The target is a bacterial Uma2 family endonuclease, or possibly one domain of it. Its site is a patch of beta strands with neighbouring loops and helices, where aromatic side chains and threonines lie among charged residues.

Target sequence: MASEPQAATVKTGPPEPSRPMTAEELLRLPDDGHRYELIKGELRMMSPAGFEHGRVAIRVGALLDEDVRKNDLGSTCGAETGFLLCRDPDTVLAPDAAFVKKERLEGLEDTRGYLPFAPELAVEVISPSDSFTEVEEKARTWLQAGTRMVLVVDPTPRVVYIYRGAGRTATLTEQDTLEADDVVPGWRVPVRELFV

The starting design, an 83-residue minibinder: SPASPAAVRAVKAEFRRLLRENDFETEAGRRFAEHLALMFKNGLITFEEAVANLRKVIEILKIERARDERYRRLFGHPPGAAR

Structure prediction before any mutation:
């Protein structure tokens, strides 16, 4: 009996589960070189980052961290930190940078897993392969989870979009100064400095 | 509140016109216009705010292009990646 070989469909990333994935299952995923998020239990593979994305992300994080540390406001973190924002189904996002107010860190006994709250500020840097719809969805998810400000940074036009609660937004260009005093007291950065 | 499909088409048509008239149908121009159109569709900015933001970025791009052209005349090579 001869059987015809059937061309296999090549898939990247881990198999999709038939039920919502938990944050604990995400934490245990084997390292396959990709980074993942959970949105309402659905696993999402994060877009590969290029050099420009990485350069801008570290620049924003460094400028944020300098003022956060100088003024003893809390902690900053980079792209490896996941935030568990919702349970049943679980949502875990990993921003390119974040600010966590120090009051949230008081009494926190275990920081090895995902942080069980939203940061005060989240930064998302756009890559060429990113969908603007997905980026806006993530900004909304951050705000709904209690984040007070989301910075969406697009290196191609060199623009910063600021999302606040209640649909308040601002669009900043290289001629503007980012003013985040309401969330990160004292932090003011000329937008052009994010792209040097 | 989300904009109607007709209003979204009108904004996109205006953005294409502005980019073409200013010779900025470039990657930077198109990406910025796409994001503004999405923000308008989702009710985050008004038509007037979207157009004003696009014009502002176009003016910055014009200044940068003029600077790059002057650099090329002086040094015989481009200064770096153009937008």
């Amino acid at each position: 009996m001869a059987s015809e070989p059937q061309a296999a469909t090549v898939k990247t990333g881990p198999p999709e589960p038939s039920r919502p994935m938990t944050a604990e299952e995400l934490l245990r995923l084997p390292d396959d070189g990709h980074r993942y998020e959970l949105i309402k239990g659905e696993l999402r593979m994060m877009s590969p980052a290029g050099f420009e994305h990485g350069r801008v992300a570290i620049r924003v994080g460094a400028l944020l961290d300098e003022d956060v540390r100088k003024n003893d406001l809390g902690s900053t973190c980079g792209a490896e930190t996941g935030f568990l924002l919702c349970r049943d189904p679980d949502t875990v996002l990993a921003p390119d940078a974040a600010f966590v107010k120090k009051e949230r860190l008081e009494g926190l006994e275990d920081t090895r897993g995902y942080l069980p709250f939203a940061p005060e500020l989240a930064v998302e840097v756009i890559s060429p392969s990113d969908s603007f719809t997905e980026v806006e969805e993530k900004a909304r998810t951050w705000l709904q989870a209690g984040t007070r400000m989301v910075l969406v940074v697009d290196p191609t036009p060199r623009v910063v979009y600021i999302y606040r609660g209640a649909g308040r937004t601002a669009t900043l260009t290289e001629q503007d100064t980012l003013e985040a005093d309401d969330v990160v007291p004292g932090w003011r950065v000329p937008v052009r400095e994010l792209f040097v | 509140s989300p904009a109607s499909p007709a209003a979204v088409r009108a904004v996109k048509a205006e953005f294409r016109r502005l980019l073409r008239e200013n010779d900025f149908e470039t990657e930077a121009g198109r990406r910025f216009a796409e994001h503004l159109a999405l923000m308008f569709k989702n009710g985050l900015i008004t038509f007037e705010e979207a157009v004003a933001n696009l014009r502002k970025v176009i003016e910055i791009l014009k200044i940068e292009r003029a600077r790059d052209e002057r650099y090329r005349r002086l040094f015989g090579h481009p200064p770096g990646a153009a937008r």

The binder's second helix lies against target residues F132, T156, P157, Y161 and Y163, and its third helix runs along the target from T171 to D176. Throughout, residues numbered above 100 belong to the target and the rest to the binder. All structures and binding changes come from a computational model's view of each variant's interface, and none is measured. Each variant is compared with the reference, meaning the best design so far.

The first variant combines E34Q in the second helix, where E34 rests on F132, with I60S in the third, where I60 lies against T173 and Q175. By prediction, it should bind the target far more tightly than the starting design. Q34 stays on F132, while S60 keeps T173 and hydrogen bonds to Q175. Elsewhere on the third helix, K56 bonds to the T171 backbone, V57 meets V159 and I63 meets Q175, although the loop residue L44 loses G167 and its backbone bond to T169. A small polar residue at 60 may let the helix settle closer, but neither change is tested alone. Both are carried forward.

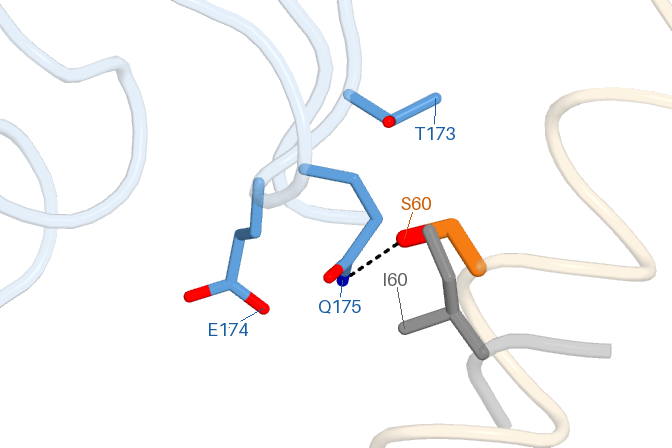
I60S beside T173, E174 and Q175, with the old side chain gray, the new one orange and target residues blue. Here and below, any dashes link polar atoms that lie close in one sampled model; a bond that most other predictions lack is treated as absent in the text.

The next variant pairs E27Q with I63Y. In the reference, E27 on the second helix touches T156, and I63 on the third touches Q175. The predicted outcome is a strongly destabilized complex. Both new residues keep those partners, but the binder's E64 loses its contact with E174 and its salt bridge to R192. The bulky tyrosine may disturb its neighbour, though a cost from Q27 cannot be excluded. Neither change is kept.

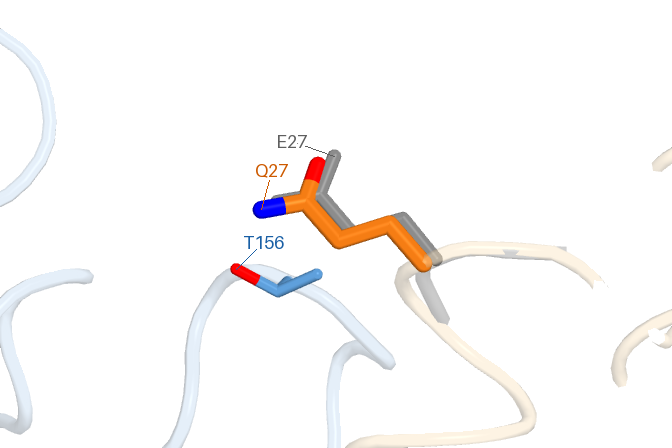
E27Q next to the target's T156.

A82L enlarges a residue in the binder's tail that only grazes R158 and F195. In the model, it leaves binding to the target about unchanged. L82 finds no lasting partner, so its added hydrophobic surface probably goes unused, and the reference keeps alanine.

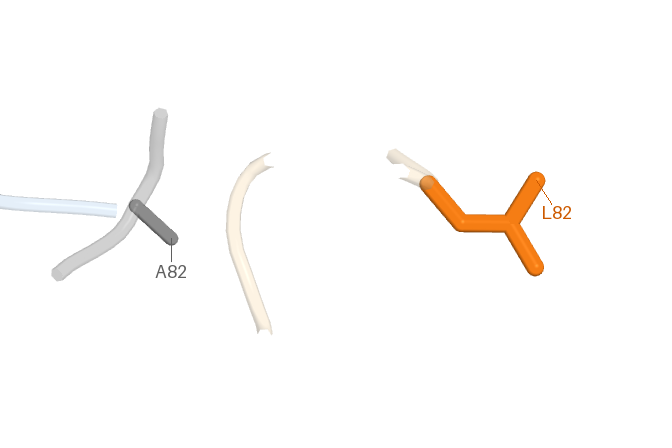
A82L, with the old binder laid onto the new pose and no target residue near enough to draw.

E27N shortens and neutralizes the side chain that rests on T156. My guess from the prediction is that it leaves binding much the same. N27 only brushes T156, which suggests that neither this contact nor the negative charge contributes much. E27 stays.

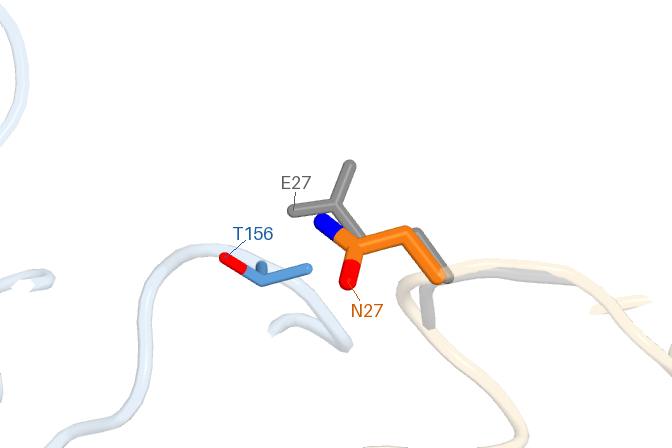
E27N next to the target's T156.

R31Q and R67Y replace two arginines. R31, on the second helix, forms a salt bridge with D154, bonds to the P128 backbone and lies against F132 and T156. R67, on the third, sits near the similarly charged R192. Predicted affinity following the pair turns out far lower. The model cannot place this binder reliably, so there are no new contacts to read. Losing R31 is a plausible cause, since glutamine has neither its charge nor its reach, but Y67 may share the blame. The reference stands.

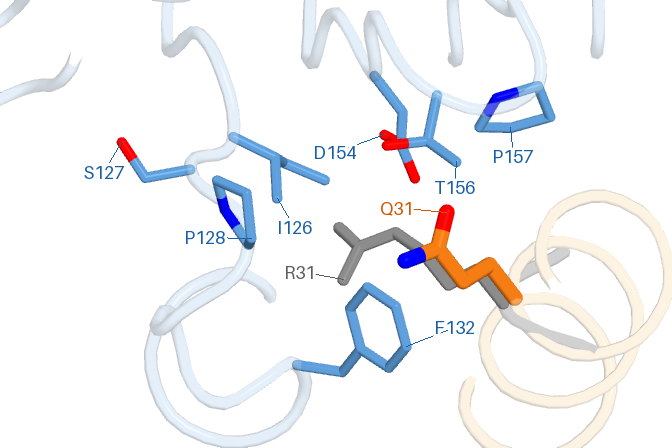
R31Q among P128, F132, D154 and T156, with the variant laid onto the earlier design's pose.

F32Y adds a hydroxyl to a second-helix ring that sits against P157, V159, Y161 and T171. It comes with I45N, at a loop position that just reaches T169. This variant is expected to bind far less tightly than the reference. Y32 hydrogen bonds to the backbone of P157 and R158 but leaves T171, and binder residues E27, A28 and R31 all come away from T156. N45 remains marginal, while L44 regains its backbone bond to T169. Making room for the hydroxyl may shift the helix at a cost the new bonds do not repay, though the effect of I45N cannot be separated. Both changes are dropped.

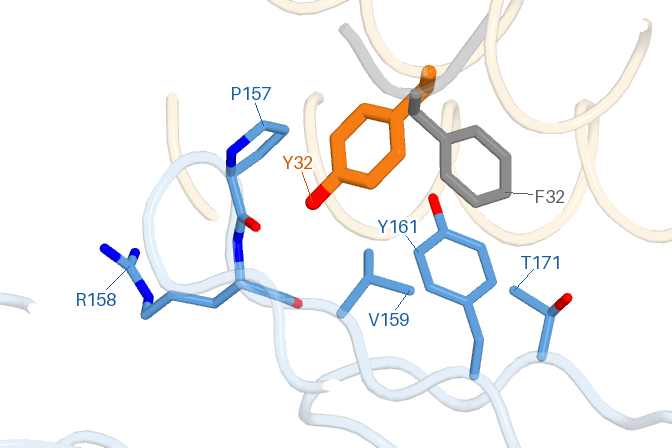
F32Y among P157, R158, V159, Y161 and T171.

E64R reverses a charge on the third helix. E64 bonds to Q175 and pairs with R192, but also presses against the acidic E174. The computed outcome is a more stable complex. R64 gives up those partners to bond to the T156 backbone and lie along R158, despite their shared positive charge, and the binder's H35 loses a hydrogen bond to Y161. Relief of the repulsion with E174 is a likely benefit, perhaps helped by the backbone bond. This variant becomes the reference.

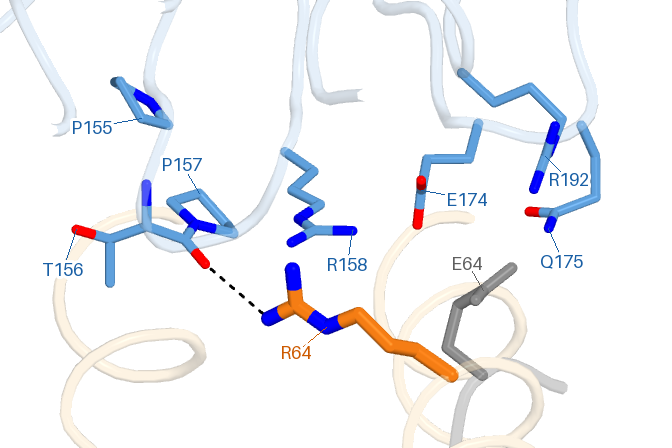
E64R with T156, R158, E174, Q175 and R192 around it.

N53T and R67N both fall on the third helix. N53 touches T171, and R67 now forms a salt bridge with E174 while lying near R158 and R192. Together the changes are predicted to weaken binding to the target. T53 still touches T171, but N67 has no steady partner. H35 regains its bond to Y161, while M39 and L44 both lose Y163. The missing salt bridge and looser packing could each contribute, and neither change is kept.

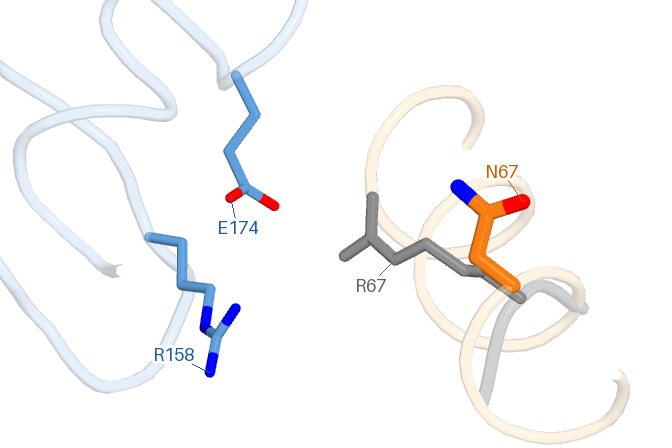
R67N near the target's R158 and E174.

H35Q and S60F alter both contact helices. H35 lies against F132 and Y161 and bonds to Y163, while S60 touches T173 and bonds to Q175. My guess, going by the model, is that the pair greatly weakens binding. No trustworthy pose emerges, so any reason rests on the reference structure. Glutamine may be a poor substitute for a ring among aromatic neighbours, and phenylalanine may be too large for the space at 60. The reference is retained.

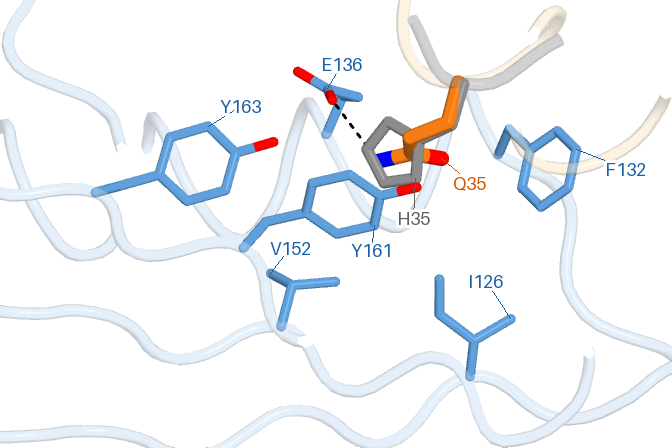
H35Q among F132, E136, Y161 and Y163.

K56R is tried with R64I. On the third helix, K56 bonds to the T171 backbone, touches T173 and forms a salt bridge with D176, while R64 engages T156 and R158. Modelled affinity following these changes turns out about the same. R56 preserves the backbone bond and the salt bridge, and I64 lies against R158 and E174. H35 gains bonds to E136 and Y161 as some packing is lost elsewhere. Unless opposing effects cancel, either basic residue serves at 56, and avoiding glutamate at 64 may matter more than having arginine there. The pair is not adopted.

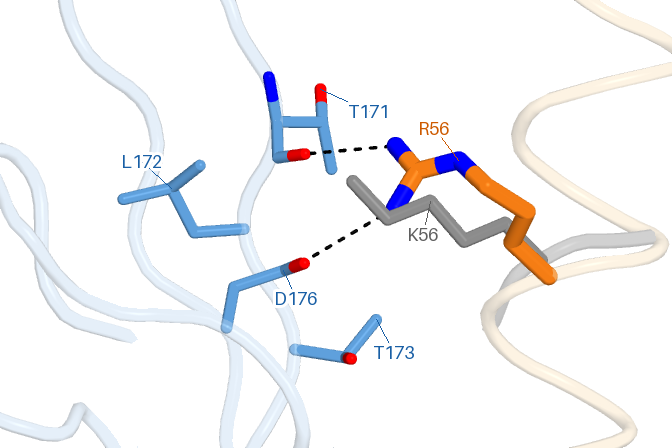
K56R beside T171, L172, T173 and D176.

K56I puts a branched hydrocarbon in place of the lysine that engages T171, T173 and D176. According to the model, this variant should bind less tightly than the reference. I56 only skims T173, and the binder's N53 slips off T171. Isoleucine can make neither the salt bridge nor the backbone bond that lysine and arginine share, which probably explains the loss. K56 stays.

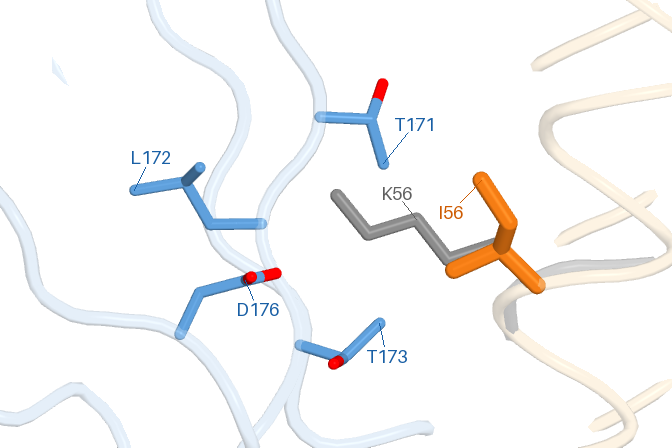
K56I beside T171, L172, T173 and D176.

F32Y appears again, this time with R67K. In the current reference, F32 touches only P157, and R67 pairs with E174. The predicted outcome is a destabilized complex. Y32 contacts P157, V159, Y161 and T171, while K67 holds no steady contact. R64 picks up a salt bridge to E174, and N53 loses T171. Broader contact at 32 does not give a better design here, and crowding by tyrosine, the loss of R67 or both could be responsible. Neither change is carried forward.

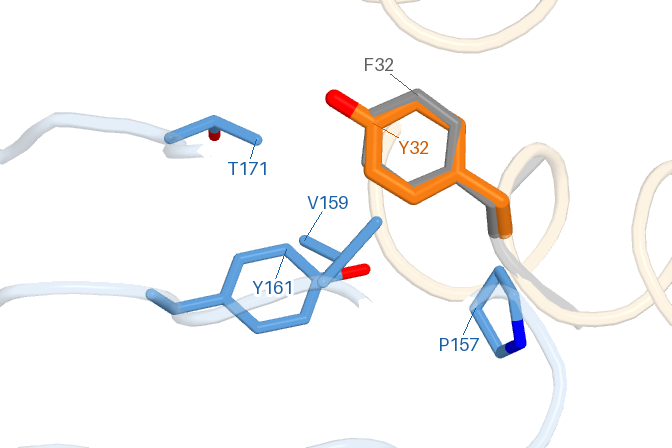
F32Y among P157, V159, Y161 and T171.

A81E adds a negative charge at a tail position with no regular target partner. It leaves computed binding essentially unchanged. E81 is just as detached, so the position probably lies outside the working interface. The reference keeps A81.

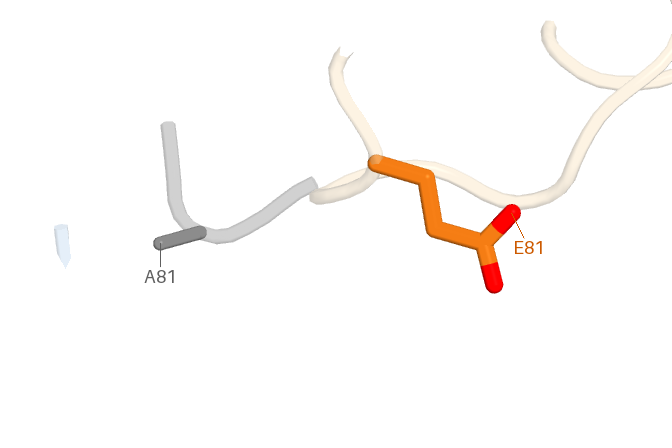
A81E, with the old binder laid onto the new pose and no target residue within drawing range.

F32A removes the ring that rests on P157, leaving a methyl group. My guess from the computation is that it strengthens binding. A32 makes only glancing contact with P157 and Y161, but L36, a turn along the helix, now lies against Y161, while V57 loses T173. Less bulk at 32 may let the second helix sit more comfortably on the strands, a reading that also fits the poorer showing of both Y32 variants. F32A joins the reference.

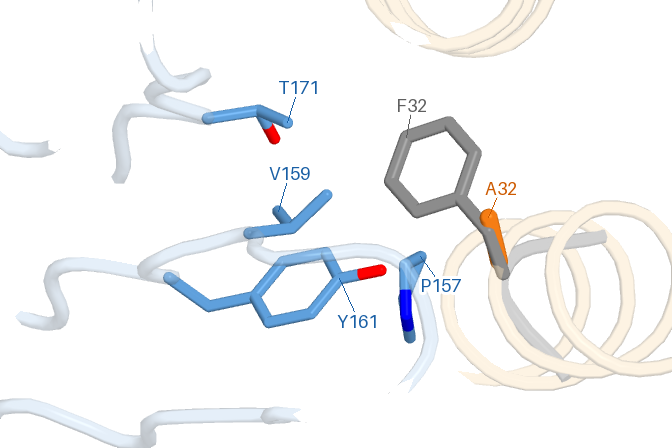
F32A among P157, V159, Y161 and T171.

I45M places a longer, more flexible side chain at the loop position that grazes T169. Predicted affinity following the change turns out about level. M45 brushes T169 and T171, L44 recovers G167 and its backbone bond to T169, and R31 bonds to the S127 backbone. The contacts do not explain why these gains bring no clear benefit. I45 is retained.

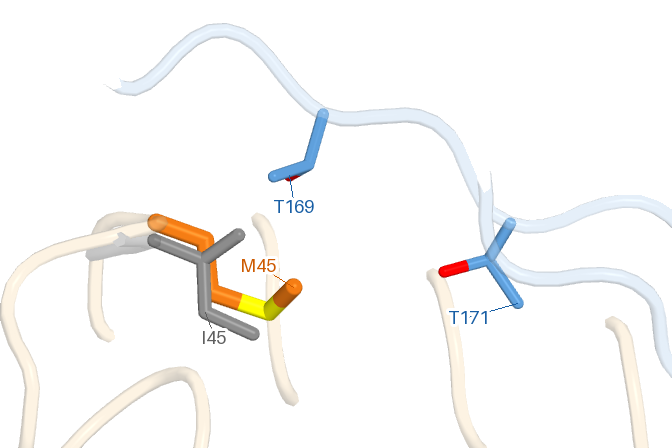
I45M near the target's T169 and T171.

A28I enlarges a second-helix residue that lies against T156 and P157. The variant is expected to bind about as well as the reference. I28 keeps both partners, while the adjacent E27 loses T156. This edge of the interface seems to accept extra bulk without rewarding it, and A28 stays.

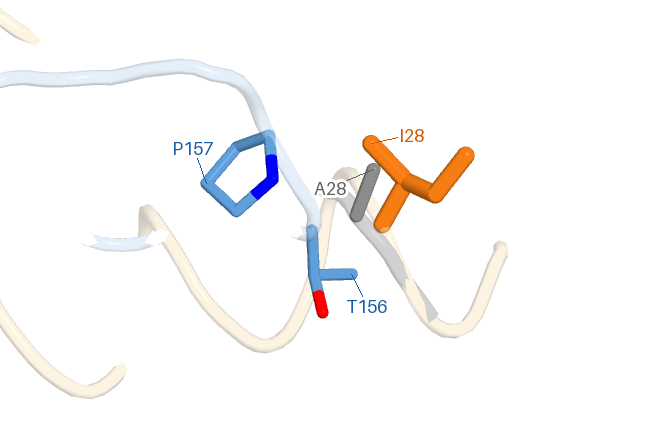
A28I against the target's T156 and P157.

The best design overall is the F32A variant, which also carries E34Q, I60S and E64R. It is predicted to bind far better than the starting design, and its interface is modelled with confidence.

Final sequence: SPASPAAVRAVKAEFRRLLRENDFETEAGRRAAQHLALMFKNGLITFEEAVANLRKVIESLKIRRARDERYRRLFGHPPGAAR

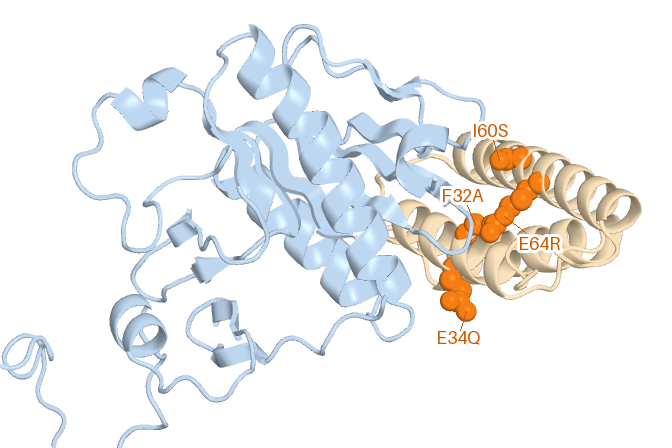
The whole final complex, with the target pale blue, the binder pale orange and the side chains that differ from the start as orange spheres.

The predictions favor a binder that meets this target with two helices. On the second helix, they favor arginine at 31 to pair with D154, and histidine at 35 among F132, Y161 and Y163, although each is only replaced alongside another change. Hydrophobic L36, L38 and M39, with L44 in the following loop, cover the same aromatic patch, and N42 bonds to E136, but none of these is varied. Position 32 does best small, with alanine ahead of phenylalanine.

On the third helix, the predictions favor a long basic side chain at 56 to reach D176 and the T171 backbone, and arginine over glutamate at 64, where isoleucine may also serve. With less certainty, because the changes come in pairs, they favor a small polar residue at 60 facing Q175 and arginine at 67 facing E174. They argue against a hydrophobic replacement at 56 and a large ring at 32, and more tentatively against large rings at 60 and 63. The single changes at 27, 28, 45, 81 and 82 make little predicted difference, so these positions look the least rewarding for further effort.